Q: Which residue stands out at this site?

A: A helical tryptophan, whose broad ring offers a binder a large nonpolar surface. The target is a putative anti-sigma regulatory factor, a serine/threonine protein kinase from Cyanophyceae.

Q: The target sequence is MQSDFLIRQSSLQVTSDLKALETVLAWLEQFNHPDLTQETWWQYQVMVAEGFTNAARHAHQHLPTTTPILLEVHLYTQAIEIRIWDQGLPFDLPGKLADLLQQQPLLDPLEQESGRGLLFLHRLSDELSYSPVEPQGNCLLLRKYLVTAPAPYS

The starting minibinder is MARLRRLRRRRRRLLRLLEELYDELVEASKRGKDSGLSKKEIRELIIAFARIAWLLEEVEEEEEEEERRRRR

How do they meet?

A: The binder's first helix lies against the target's Trp42, Leu110 and Phe120, and its second runs from Glu29 past Leu18 to Arg57. All structures and outcomes here come from computer predictions, not from laboratory measurements.

Q: What does glutamate 19 to isoleucine do in the binder's first helix?

A: It is predicted to leave binding about the same. Either side chain rests against the target's Leu110, so a more hydrophobic one finds no new partner. The starting design remains the current lead.

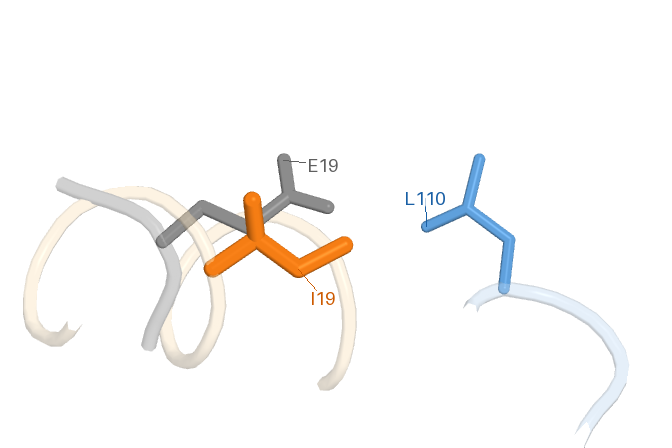
Glutamate 19 to isoleucine beside the target's Leu110, with the old side chain gray, the new one orange and target residues blue. Only one of the repeated predictions is pictured each time, with dashes for its possible hydrogen bonds; some don't hold up in repeat predictions, and the text doesn't count them.

Q: And tyrosine 22 to tryptophan, one turn along?

A: That design is far more likely to bind, by the model, and becomes the current lead. Tyrosine touches the target's Phe120, while tryptophan also reaches Trp42 and Leu110. The larger ring probably fills the space between these nonpolar groups.

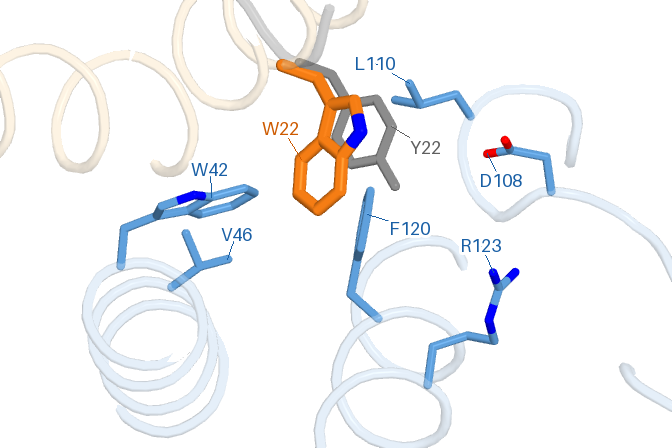
Tyrosine 22 to tryptophan among the target's Trp42, Leu110 and Phe120.

Q: What about arginine 43 to lysine with glutamate 60 to tyrosine, in the second helix?

A: The pair is computed to be unfavorable and is dropped. Lysine keeps the salt bridge to the target's Glu29 but loses contact with Leu25. Tyrosine trades a salt bridge with the target's Arg116 for backbone hydrogen bonds to Gln112 and Glu113. Either loss could be responsible.

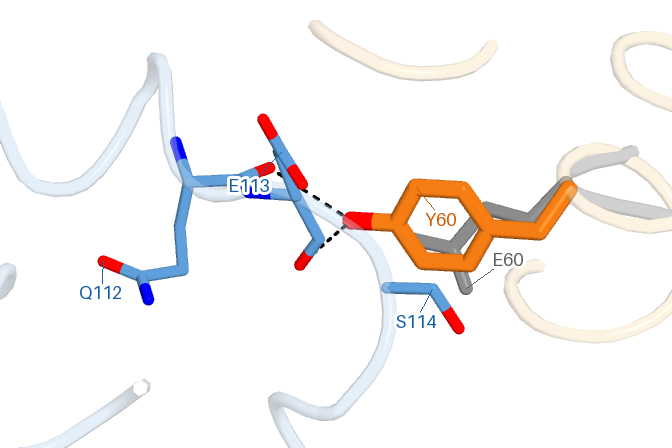
Glutamate 60 to tyrosine near the target's Gln112, Glu113 and Ser114, with the old binder laid onto the new pose.

Q: How do glutamate 19 to aspartate and serine 29 to glutamate fare?

A: Together they are predicted to weaken binding, so neither stays. The shorter aspartate loses the target's Leu110, as does the binder's Leu18. Glutamate hydrogen-bonds to the target's Gln43 instead of Trp42 and brings a negative charge beside Glu39, which may also cost something.

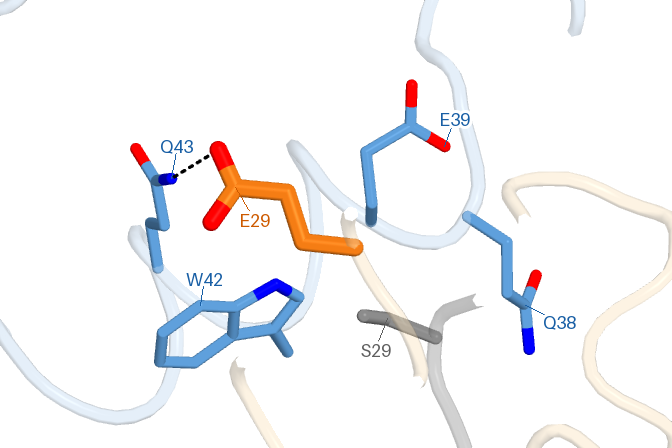
Serine 29 to glutamate beside the target's Glu39, Trp42 and Gln43.

Q: Suppose the second helix takes tryptophan 54 to glutamine and glutamate 58 to glutamine.

A: The calculation strongly disfavors that design, and the current lead stands. Tryptophan covers the target's Leu18, Thr53, Ala56 and Arg57, whereas glutamine reaches only Leu18 and Arg57. The binder's Gln58 settles against Arg57, which glutamate only grazes. Lost ring packing is a plausible cause, though the replacements come together.

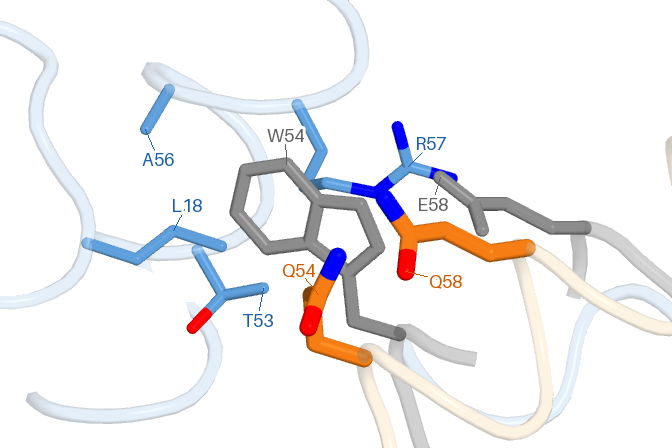
Tryptophan 54 to glutamine and glutamate 58 to glutamine, with the target's Leu18, Thr53, Ala56 and Arg57.

Q: What of arginine 11 to histidine with leucine 25 to phenylalanine, in the first helix?

A: This design is far less likely to bind, by the model, and is discarded. In the current lead, arginine brushes the target's Glu113 and leucine sits against Trp42. Phenylalanine might crowd that spot, but the new complex is too uncertain for its contacts to be read.

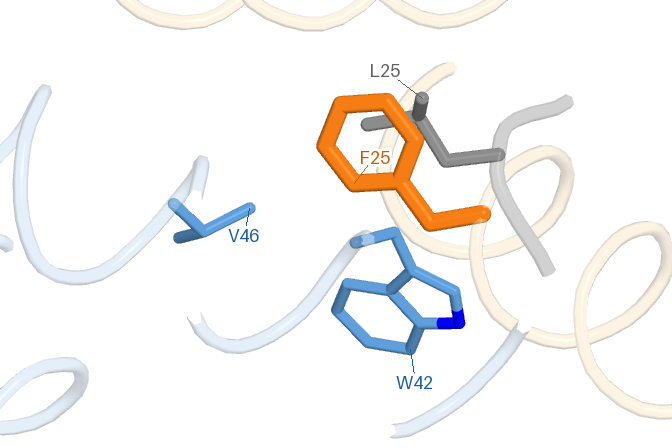
Leucine 25 to phenylalanine near the target's Trp42 and Val46.

Q: And glutamate 58 to glutamine alone?

A: It is computed to be unfavorable and is not kept. Glutamine makes more contact with the target's Arg57 but removes a negative charge beside it, which probably matters more. The penalty is smaller than with both glutamines, suggesting that losing the binder's Trp54 carries its own cost.

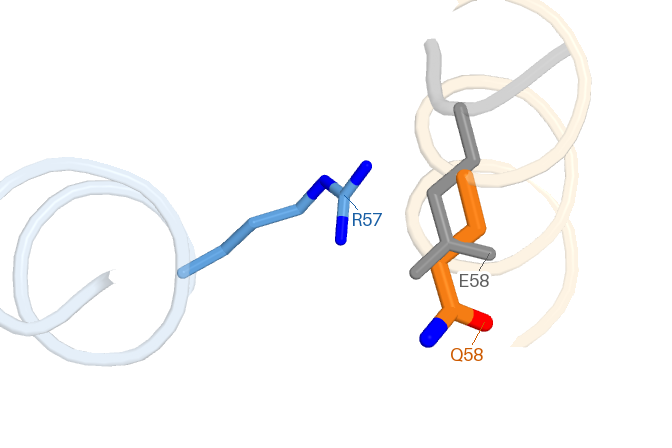
Glutamate 58 to glutamine beside the target's Arg57.

Q: What happens with lysine 33 to arginine in the loop and isoleucine 47 to leucine in the second helix?

A: The calculation favors the pair, making this the current lead. Lysine skims the target's Gln38, and arginine has no stable partner here. Leucine, like isoleucine, meets the target's Leu21, Glu22 and Leu25. Nearby, the binder's Ala50 gains contact with Leu21 and its Arg51 a salt bridge to Glu22. The helix may seat better, but neither replacement can claim the credit.

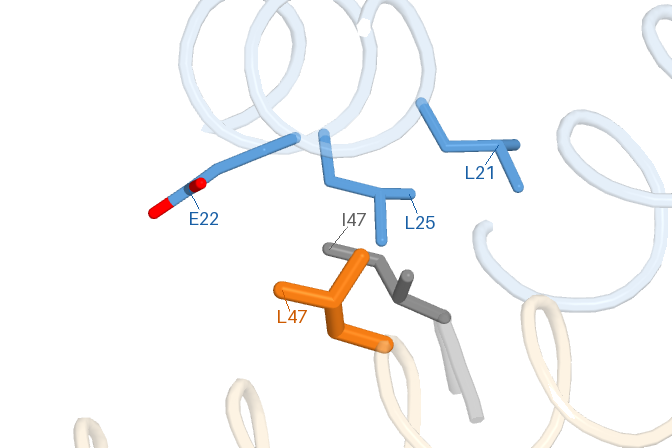
Isoleucine 47 to leucine against the target's Leu21, Glu22 and Leu25.

Q: Does alanine 50 to glycine, in that same helix, change anything?

A: It is computed to be about neutral and is not carried forward. Removing the methyl group leaves only faint contact with the target's Leu21, so that packing seems to contribute little.

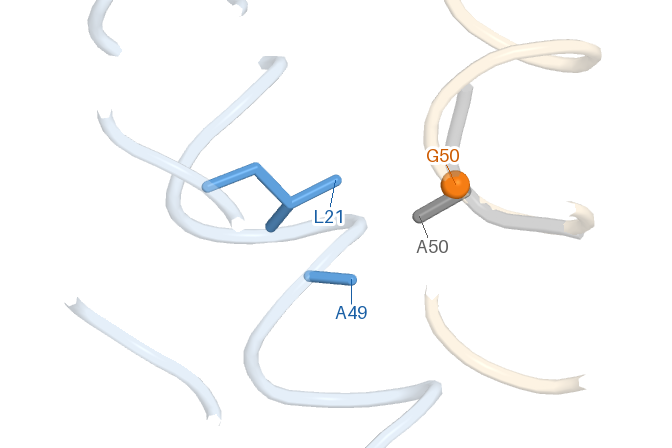
Alanine 50 to glycine near the target's Leu21 and Ala49.

Q: And isoleucine 46 to alanine, a turn earlier?

A: This replacement is predicted to strengthen binding and joins the current lead. Isoleucine touches the target's Leu25, Trp42 and Gln45, and alanine only Gln45, yet the binder's Leu55 now reaches the target's Leu18. Shedding a bulky, branched group may let the helix settle more comfortably.

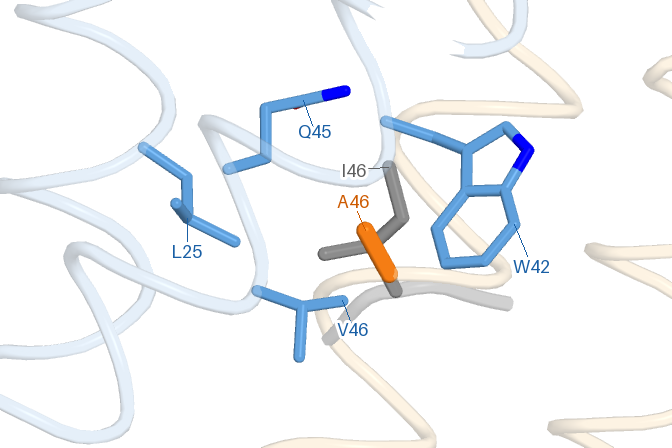
Isoleucine 46 to alanine among the target's Leu25, Trp42, Gln45 and Val46.

Q: How about arginine 31 to leucine, late in the first helix, with glutamate 57 to aspartate in the second?

A: The design is less likely to bind, by the model, and is set aside. Neither residue at binder position 31 holds on to the target. The shorter aspartate moves clear of the target's like-charged Glu50, but loses the salt bridge to Arg57 while still touching it. The two effects cannot be separated here.

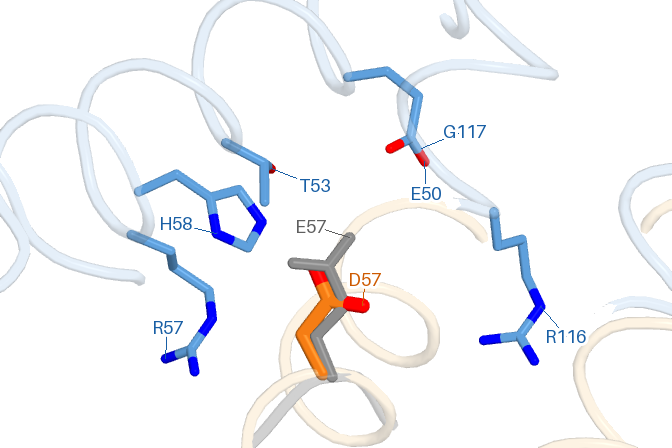
Glutamate 57 to aspartate near the target's Glu50, Arg57 and Arg116.

Q: What does tryptophan 54 to methionine do?

A: It is predicted to weaken binding greatly, so tryptophan stays. Methionine keeps the target's Leu18, Thr53 and Arg57 but loses Asp17, Phe52 and Ala56. Taken with the glutamine design, this suggests that the patch needs a broad ring, and that being hydrophobic is not enough.

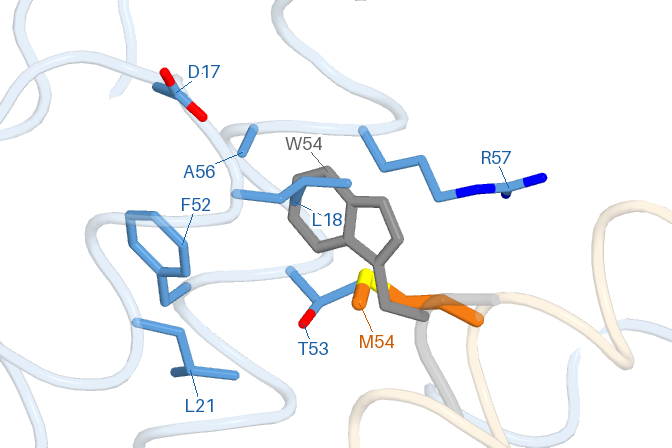
Tryptophan 54 to methionine, with the target's Asp17, Leu18, Phe52, Thr53, Ala56 and Arg57.

Q: What about lysine 39 to aspartate and glutamate 67 to arginine, at opposite ends of the second helix?

A: They are computed to be favorable, and both enter the current lead. Lysine only skirts the target's Asn32, His33 and Pro34, while aspartate hydrogen-bonds to Asn32 and Gln38. The binder's Arg33 also comes to rest on Gln38. Position 67 has no lasting contact either way, so aspartate is the likelier contributor, though it is not tested alone.

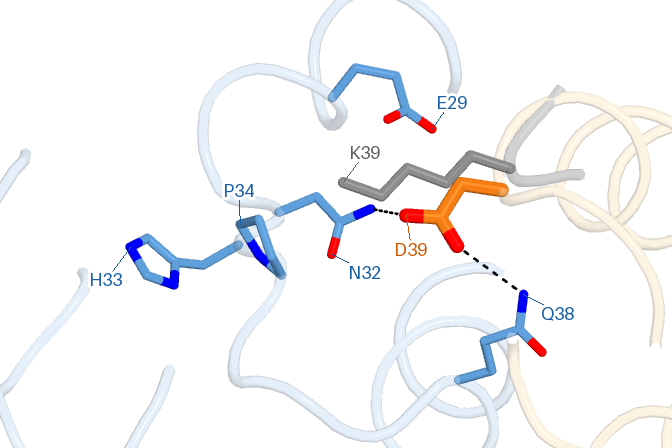
Lysine 39 to aspartate near the target's Asn32, His33, Pro34 and Gln38.

Q: And glycine 32 to leucine, in the binder's loop?

A: That is strongly disfavored by the calculation and is left out. Glycine lies lightly against the target's Gln38. Leucine reaches the target's Trp42, but the binder shifts and its Trp22 loses that same ring. The loop may need glycine's small size or backbone freedom.

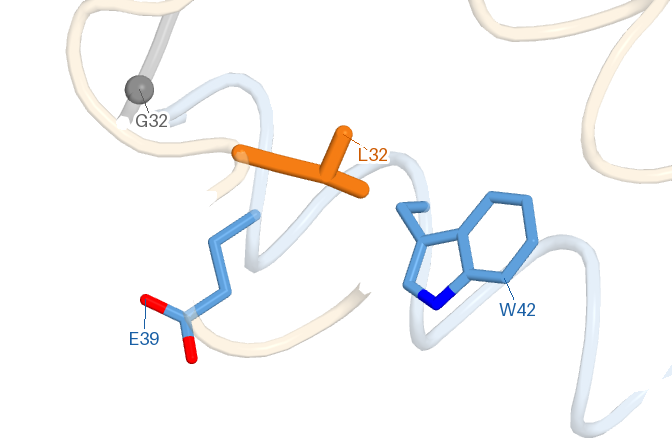
Glycine 32 to leucine near the target's Glu39 and Trp42, with the old binder laid onto the new pose.

Q: How do leucine 15 to isoleucine and isoleucine 42 to threonine, one in each helix, fare?

A: They are predicted to weaken binding, and the current lead holds. The binder's Ile15 leans on the target's Arg116, where leucine only brushes it and Leu110. Threonine keeps isoleucine's contact with the target's Trp42 and hydrogen-bonds to Gln38, but the binder's Asp39 loses its bond to Gln38, and Arg33 its bond to the Pro34 backbone. Threonine may disturb this polar network.

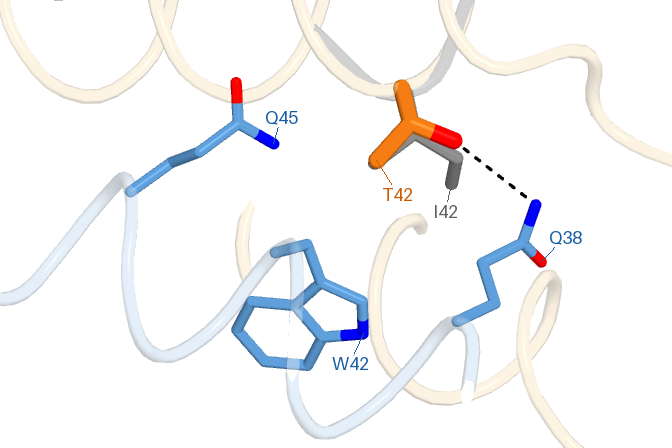
Isoleucine 42 to threonine beside the target's Gln38, Trp42 and Gln45.

Q: What about arginine 31 to leucine by itself?

A: The model finds it far less likely to bind, so arginine remains. Neither side chain engages the target, but the binder's Arg33 loses its hydrogen bonds to the backbone of the target's Pro34 and Leu36. The effect seems indirect, perhaps through the loop's shape.

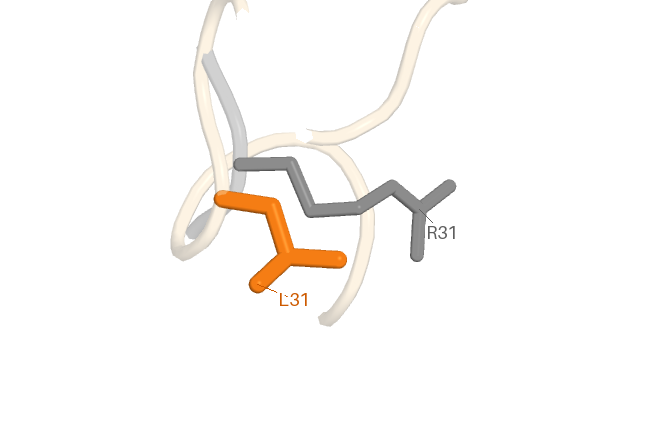
Arginine 31 to leucine, with no target residue close enough to draw.

Q: And valine 26 to alanine, in the first helix, with glutamate 57 to aspartate?

A: The calculation has no real preference, and neither is adopted. Alanine loosens valine's contact with the target's Trp42. Aspartate loses the salt bridge to the target's Arg57 and a hydrogen bond to His58, but pairs with Arg116, which may compensate. This hints that Leu31 is the more harmful partner in the earlier aspartate design.

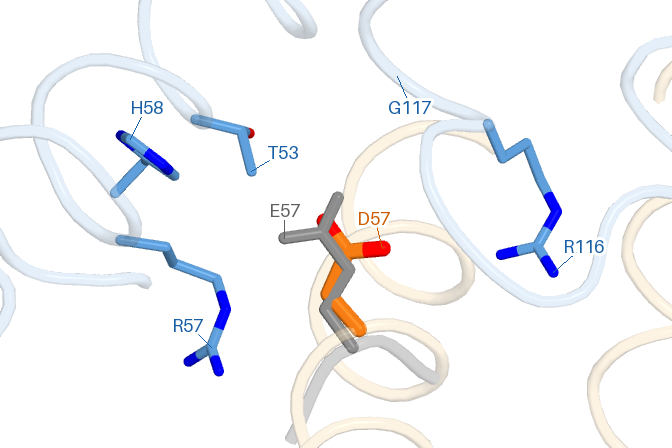
Glutamate 57 to aspartate among the target's Arg57, His58 and Arg116.

Q: What if leucine 15 to isoleucine accompanies valine 26 to alanine?

A: Predicted binding is essentially unchanged, as is the current lead. Isoleucine sits more firmly on the target's Leu110 and Arg116, while alanine again draws back from Trp42. Tolerance of isoleucine here points toward the binder's Thr42 as the earlier problem.

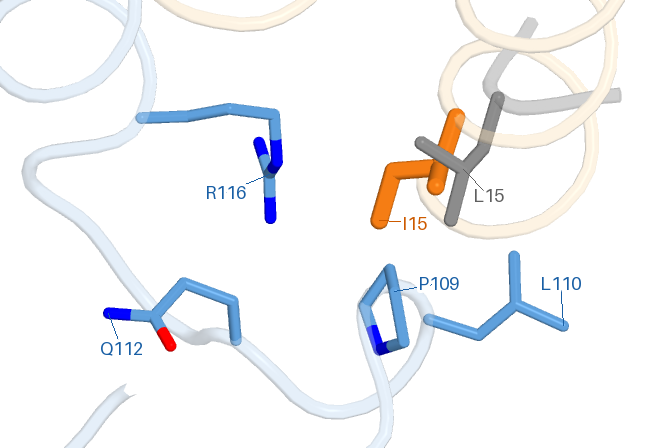
Leucine 15 to isoleucine near the target's Pro109, Leu110, Gln112 and Arg116.

Q: And arginine 51 to glutamate, in the second helix?

A: The design is about as likely to bind, by the model, and is not retained. The salt bridge to the target's Glu22 disappears while packing on Leu18 persists, so that bridge appears dispensable.

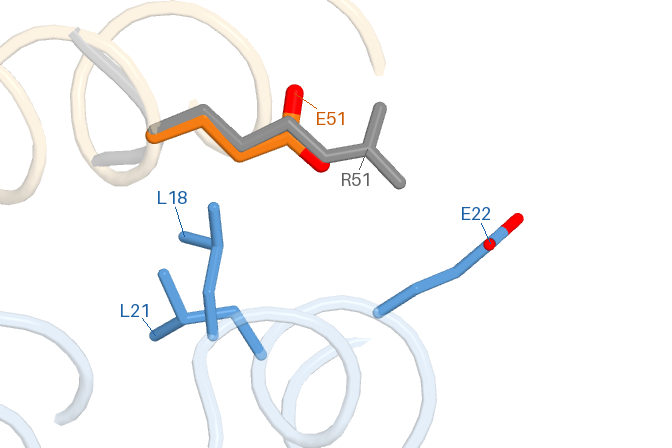
Arginine 51 to glutamate near the target's Leu18, Leu21 and Glu22.

Q: Which design is best overall?

A: The one carrying Trp22, Arg33, Asp39, Ala46, Leu47 and Arg67. It has a confidently modelled interface and is predicted to bind far better than the start. Its sequence is MARLRRLRRRRRRLLRLLEELWDELVEASKRGRDSGLSDKEIRELALAFARIAWLLEEVEEEEEEERRRRRR

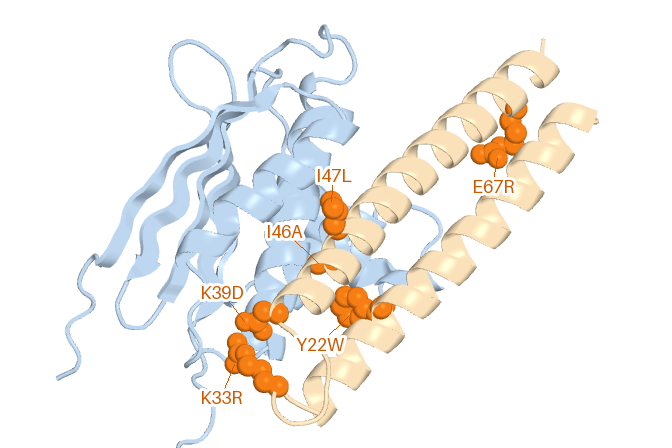
The final complex, with the target pale blue, the binder pale orange and side chains that differ from the start as orange spheres.

Q: What does this target want from a binder?

A: Above all, the predictions favor two tryptophans: one at binder position 22, spanning the target's Trp42, Leu110 and Phe120, and one at 54, covering Leu18 and the stretch from Phe52 to Arg57. They prefer a small residue at 46 and acidic ones around the target's Arg57 and Arg116, with the clearest evidence at binder position 58. Leucine at 47, arginine at 33 and a hydrogen-bonding aspartate at 39 belong to favored designs, though each arrives in a pair.

The predictions argue against shrinking the binder's Trp54, neutralizing its Glu58, or putting leucine at 31 or 32. Less certainly, they discourage phenylalanine at 25 and threonine at 42. Extra contacts alone do not ensure stronger predicted binding, and a residue that never touches the target can still matter.